The target, an ArnR1-like winged helix-turn-helix domain from a Hadesarchaea archaeon, poses a mixed chemical problem. A binder must cover a greasy helical face, made of the target's W46, P47, L50, Y51 and M54, while accommodating the nearby carboxylates of D13 and E14.

Target sequence: MGITEDIQWLKSDEGSLLTIFAIIAKSGPCSLRQIKMSYSKNGDWWPVKLYVKMLEEKKIVEEREGEYSLTEYGKKILETIKATEDLTAL

Starting nanobody: QVQLQESGGGLVQAGGSLRLSCAASGSIYRIRLAGWYRQAPGKQRELVAVIHGIYTLYADSVKGRFTISRDNAKNTVYLQMDSLRPEDTAVYYCNAQFRGLGRVNYWGQGTQVTVSS

Predicted complex (target, then binder):
């Protein structure tokens, strides 16, 4: 699986995965609680743990002592998205 | 219109099994993300299990005993509940989001599960 496919995967889920990715990119290292609180401003928060697990299994984010941040691969995804589109809904 | 219908609840002895179903078979919209939640009297609704594609997540209290699954052809989500305990007694609610309908949650009416000792 290449970076293009992973970016499409992030976008394909009604924006839920991309939103979680963006929160971690902006606020990492951050705890699951912080991610949940940021995500809840956009609606539901209870699937957040599942979305974070999905990002971890793709090696896009990593966990260290209860805090989540982008991996080097996750940073490459972020840079690629920024080069081709506006990632944040500011 | 999107409607979720739970079924399969009932009374069962401790150690027994039940299989819950949550059907959206009357909908043209396909399930994207689905889960089972439960609420015991006087308690907050809690997550039991969630499924999204091949990914699953379980509450610690049910891990190893409950299995969430889905049948895409029937637009239906299942919860297989094995080794039931009195503590599992609750109203079980299905929740889903649908492809093309954004991040809006749809809830079923709930189905009662009662586990006797």
């Amino acid at each position: 699986m290449g970076i293009t496919e992973d970016i499409q995967w992030l976008k394909s889920d009604e924006g839920s995965l991309l939103t979680i990715f963006a929160i971690i990119a902006k606020s990492g290292p951050c705890s699951l609680r912080q991610i949940k609180m940021s995500y809840s401003k956009n609606g539901d928060w209870w699937p957040v743990k599942l979305y974070v697990k999905m990002l971890e299994e793709k090696k896009i984010v990593e966990e260290r002592e209860g805090e989540y941040s982008l991996t080097e691969y996750g940073k490459k995804i972020l840079e690629t998205i920024k080069a081709t589109e506006d990632l944040t809904a500011l | 219109q999107v409607q979720l219908q739970e079924s399969g609840g009932g009374l069962v002895q401790a150690g027994g099994s039940l299989r819950l179903s949550c059907a959206a078979s009357g909908s043209i919209y396909r399930i994207r993300l689905a889960g089972w939640y439960r609420q015991a009297p006087g308690k907050q609704r809690e997550l039991v299990a969630v499924i999204h594609g091949i990914y699953t997540l379980y509450a610690d209290s049910v891990k190893g005993r409950f299995t969430i699954s889905r049948d895409n052809a029937k637009n239906t989500v299942y919860l297989q509940m094995d080794s039931l305990r009195p503590e599992d007694t609750a109203v079980y609610y299905c929740n889903a989001q649908f492809r093309g309908l954004g991040r809006v949650n749809y809830w079923g009416q709930g189905t009662q599960v009662t586990v006797s000792s």

Numbering runs sequentially along each chain, rather than by an antibody scheme. All structures and binding effects here are computed, not measured. Substitutions are always in the binder, and the starting nanobody is the first lead.

## Round 1

Where I51W, G102Y and R103L are made, predicted affinity slips. No reliable pose emerges. Binder R103 loses the side chain that hydrogen-bonds to target T19, while two marginal contact positions gain large rings that may not fit.

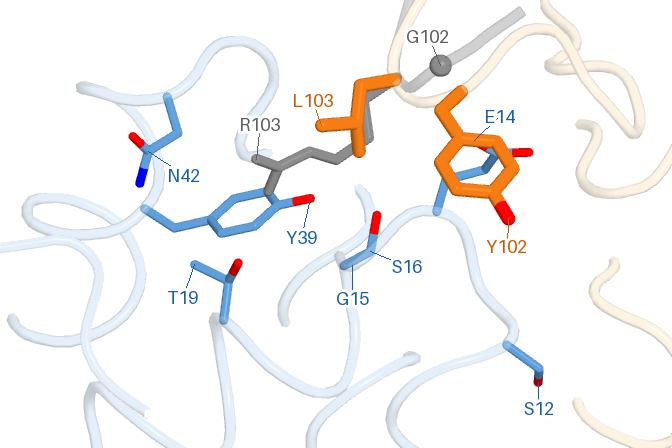
R103L and G102Y laid onto the earlier pose near target E14, T19 and Y39, with old side chains gray, new ones orange and target residues blue. Here and below, any dashes link polar atoms that lie close in one sampled model; only those that persist from model to model count as bonds in the text.

## Round 2

When Y55F, Q97N and F98Y are introduced, predicted binding holds steady. F55 keeps the tyrosine's packing against target M54 and E57 and adds W9, suggesting the hydroxyl is dispensable. Neither CDR3 replacement makes steady contact. Binder R99 gains a salt bridge to target E14 as G100 loses its hydrogen bond there.

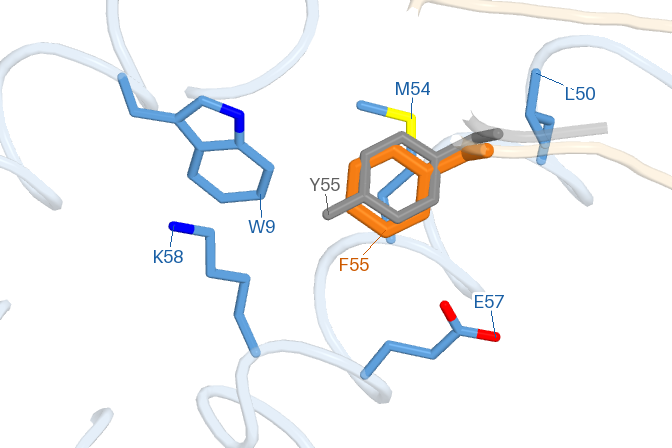
Y55F beside target W9, M54 and E57.

## Round 3

Modelled binding after Y55S, T56N and N105A moves neither up nor down. S55 still touches target M54 and hydrogen-bonds to E57. Position 56 keeps its backbone bond to target K53, while A105 gives up the bond to D44, apparently at little cost.

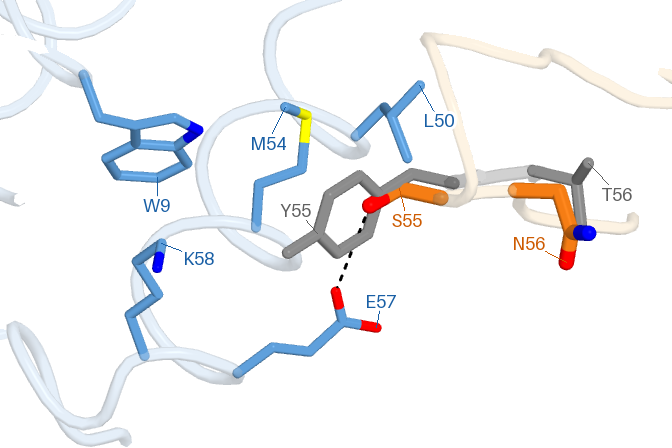
Y55S and T56N near target M54 and E57.

## Round 4

Predicted affinity for the R32Y, H52T variant goes down. The model cannot place it confidently. Binder R32 forms a salt bridge with target D13, and H52 hydrogen-bonds to that aspartate while packing against L50, Y51 and M54. Threonine is probably too short for this double duty, though the paired change obscures the cause.

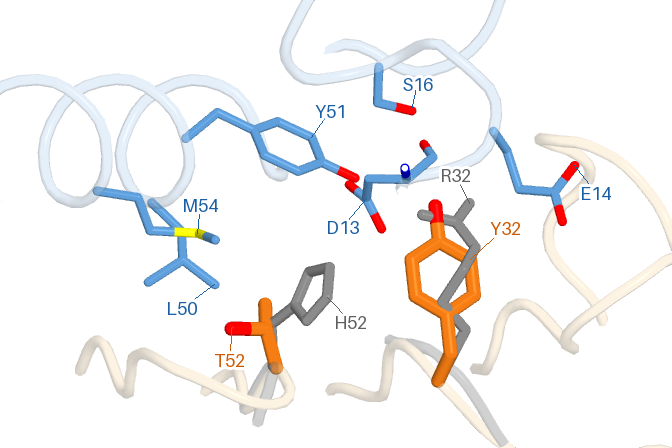
R32Y and H52T laid onto the earlier pose near target D13, Y51 and M54.

## Round 5

With L57Y, G102P and R103K, the binder's predicted hold is weaker. There is no trustworthy pose. Tyrosine may crowd target K49 and L50, where the leucine rests, or proline may distort CDR3.

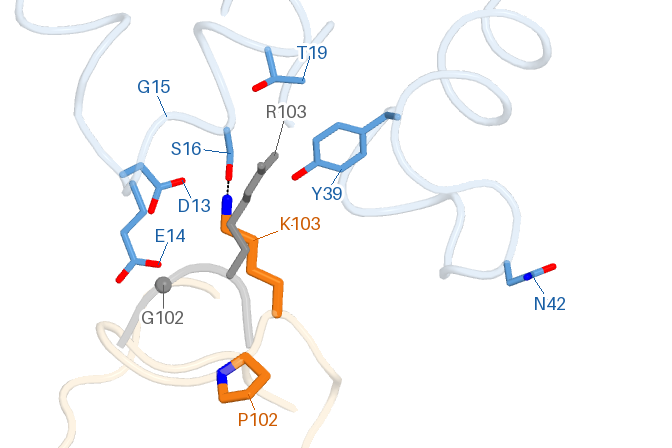
R103K and G102P near target E14, T19 and Y39.

## Round 6

The L33I, V50L, F98Q variant is predicted to bind better and becomes the current lead. I33 extends its packing from target P47 to L50 and Y51. Binder L50, longer than valine, reaches target W46 as well as the target's own L50. Q98 makes no steady contact. Fuller aliphatic coverage of the helix plausibly explains the gain, although no substitution is tested alone.

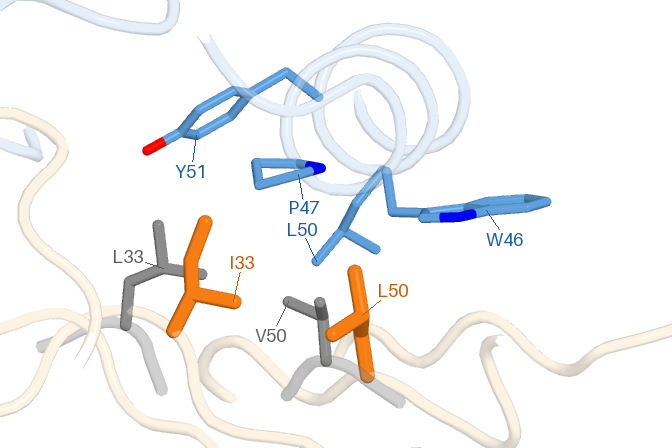
L33I and V50L against target W46, P47, L50 and Y51.

## Round 7

Where R32S and R99K are made, predicted affinity climbs sharply, and this becomes the current lead. S32 simply rests against target D13, surrendering arginine's salt bridge and its hydrogen bonds to S16 and Y51. K99 touches both target D13 and E14, where R99 touched only E14, and the binder's G100 backbone now bonds to target S16. Removing bulk may let CDR3 settle against the acidic loop, but the credit belongs to the pair.

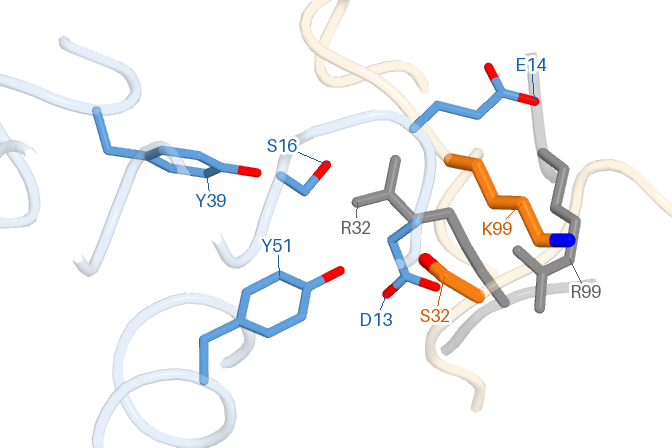
R32S and R99K near target D13, E14 and S16.

## Round 8

When S32F, L57Y and K99N enter the current lead, predicted binding declines steeply. No convincing pose remains. Phenylalanine puts a greasy ring beside target D13, asparagine removes a positive charge near the acidic loop, and tyrosine again replaces the leucine on the helix. Any could be responsible.

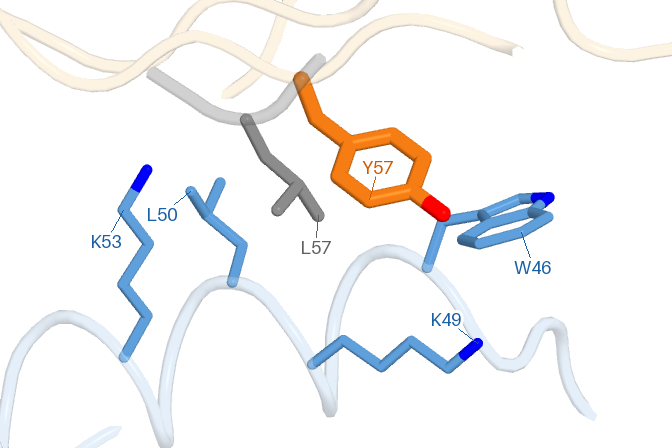
L57Y beside target K49 and L50.

## Round 9

Modelled binding after G100Q and L101I moves downward. Q100 hydrogen-bonds to target E14 but loses glycine's backbone bonds to D13 and S16, although binder K99 picks up S16. I101 only grazes target T19, which leucine packed against. The loop seems to need a close fit that a new side-chain bond cannot replace.

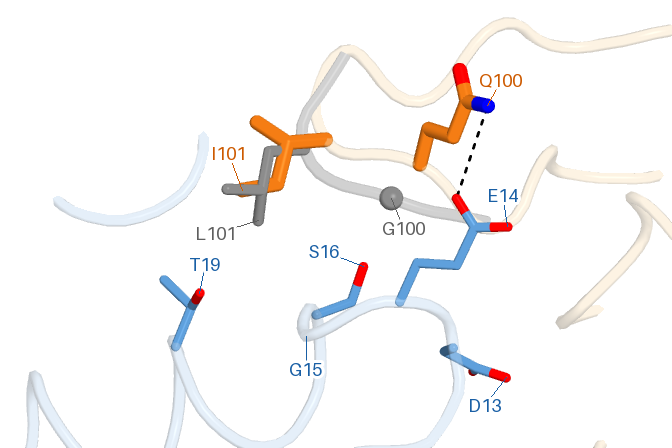
G100Q and L101I near target D13, E14, S16 and T19.

## Round 10

Predicted affinity for the I33P, K99P variant drops heavily. The complex has no dependable pose. The substitutions remove the isoleucine covering target P47, L50 and Y51 and the lysine beside D13 and E14, and prolines may also bend both loops.

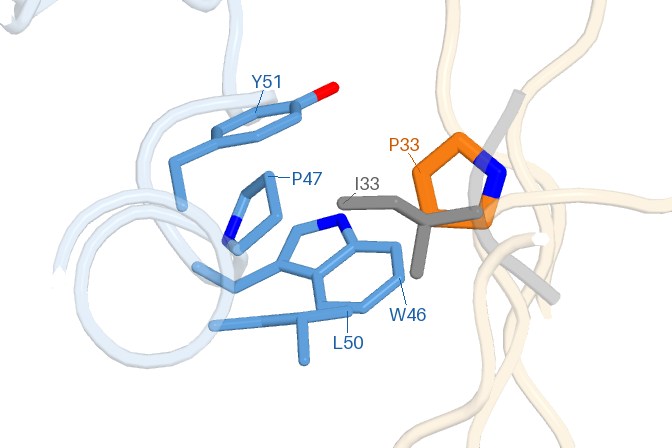
I33P near target P47, L50 and Y51.

## Round 11

With S32N and L57D, the predicted hold is much weaker. The binder's placement is uncertain. Aspartate could in principle pair with target K49, but it puts charge against target L50, a likely penalty. N32 may also fit poorly beside target D13.

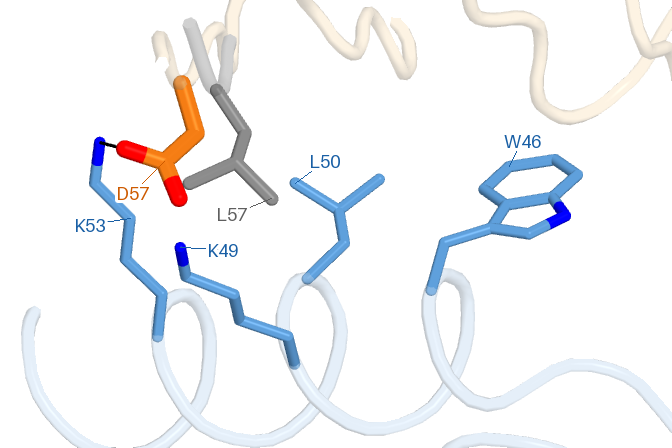
L57D beside target K49 and L50.

## Round 12

The S32N, Y55R, G100P variant is predicted to bind far worse. It yields no firm pose. Proline lacks an amide hydrogen and restricts the backbone just where binder G100 bonds to target D13 and S16. That is a plausible cause, but N32 and the loss of tyrosine packing on target W9 and M54 may contribute.

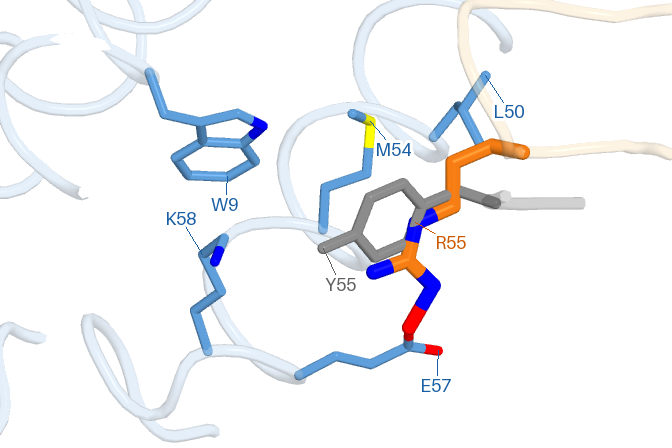
Y55R near target W9, M54 and E57.

## Round 13

Where T56G and R103L are made, predicted affinity is preserved. G56 retains the backbone bond to target K53, which evidently needs no side chain. L103 still touches target S40 but loses arginine's contacts with Y39, which binder L101 now packs against. This tolerance shifts suspicion in round 1 toward I51W or G102Y, though the lead differs.

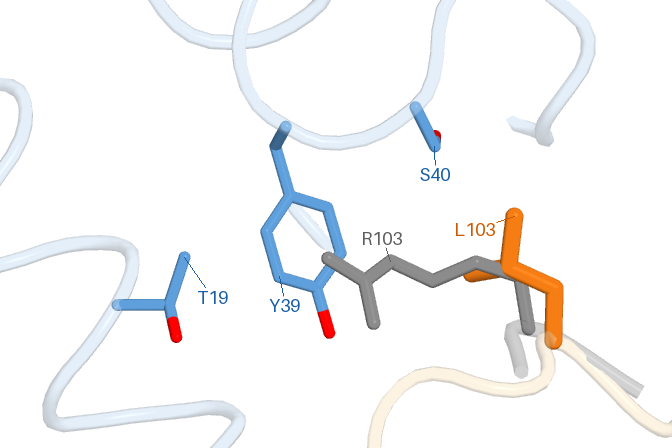
R103L near target Y39 and S40.

## Round 14

When S32P, Y55R and Q97R are introduced, predicted binding falls steeply. No pose is credible. Arginines replace residues that pack against target W9, M54 and P47, possibly forcing charge onto nonpolar surface, while proline may reshape CDR1 beside target D13.

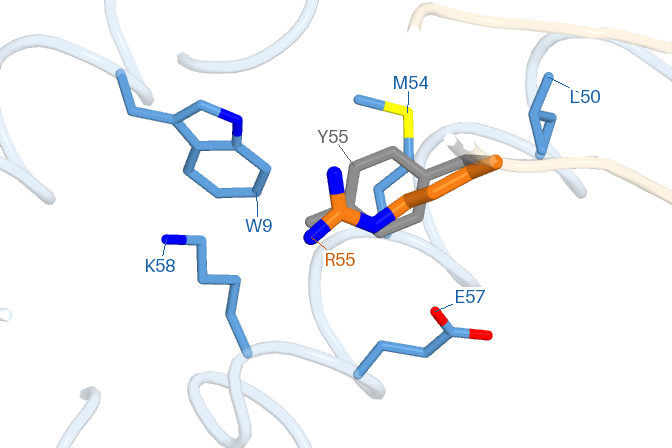
Y55R laid onto the earlier pose near target W9, M54 and E57.

## Round 15

Modelled binding after L50F and Y55A moves far downward. The model finds no settled arrangement. Since a small residue at binder position 55 was tolerated in round 3, the likelier culprit is phenylalanine crowding target W46 and L50, though alanine also lacks serine's bond to E57.

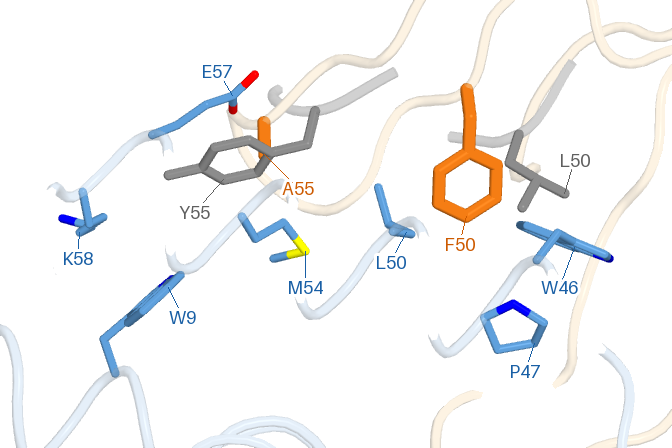
L50F and Y55A near target W46, L50 and M54.

## Round 16

Predicted affinity for the I51K, Y55I, K99R variant goes down sharply. Without a reliable pose, the cause is unclear. Binder I51 hardly meets the target, so lysine may disturb the nanobody's own packing. I55 loses the ring against target W9 and M54, and R99 reverses half of round 7.

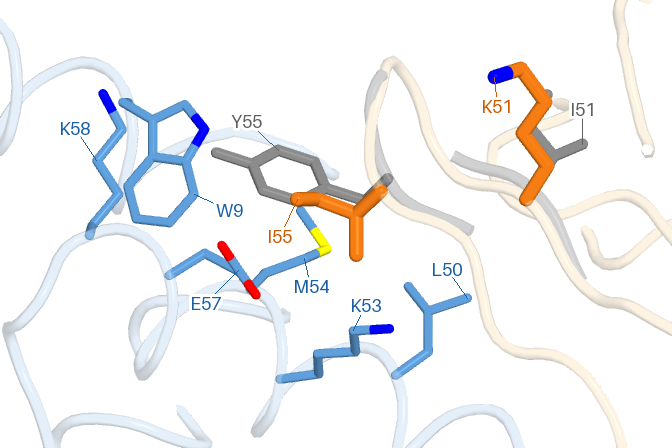
Y55I and I51K near target W9, L50 and M54.

## Round 17

With L57M and R103D, the predicted hold is weaker. M57 keeps leucine's contacts and adds target W46, but binder Y37 loses its packing on that tryptophan. D103 leaves target Y39 and hydrogen-bonds to the backbone of K41, N42 and G43. These contacts do not clearly explain the decline, though an added negative charge may suit this acidic neighbourhood poorly.

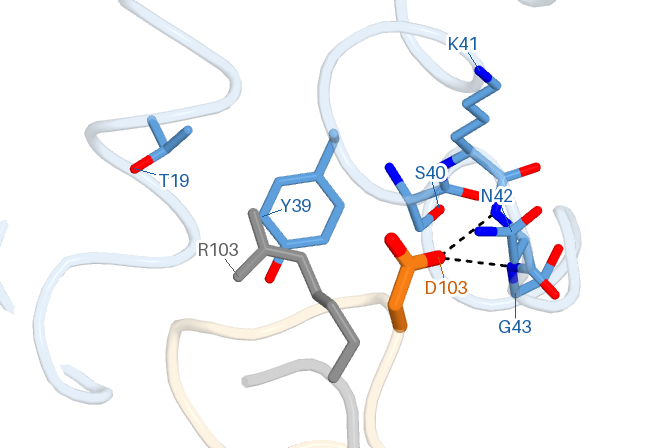
R103D near target Y39, S40, K41, N42 and G43.

## What the target wants

The best design is the round 7 lead, carrying R32S, L33I, V50L, F98Q and R99K. It is predicted to bind far better than the start, with moderate confidence in the interface.

Final sequence: QVQLQESGGGLVQAGGSLRLSCAASGSIYRISIAGWYRQAPGKQRELVALIHGIYTLYADSVKGRFTISRDNAKNTVYLQMDSLRPEDTAVYYCNAQQKGLGRVNYWGQGTQVTVSS

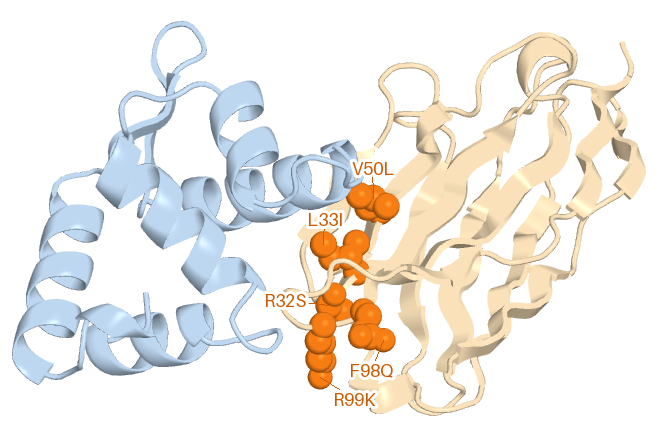
The final complex, with the target pale blue, the binder pale orange and side chains that differ from the start as orange spheres.

The predictions favor medium aliphatic side chains at binder positions 33, 50 and 57 over the target's W46–Y51 stretch, with framework Y37 and L47 flanking target W46. Binder H52 links the helix to target D13. Against the acidic loop, they favor a small serine at binder position 32 paired with lysine at 99, followed by G100 for backbone hydrogen bonds and L101 on target T19.

The edges are more forgiving: binder position 55 accepts tyrosine, phenylalanine or serine, 56 works through its backbone, and 103 accepts arginine or leucine. The things to avoid, all inferred from combined substitutions, are prolines in the contacting loops, aromatic rings at binder positions 32, 50 or 57, new charges against the hydrophobic face, and trading away backbone hydrogen bonds for a side-chain contact.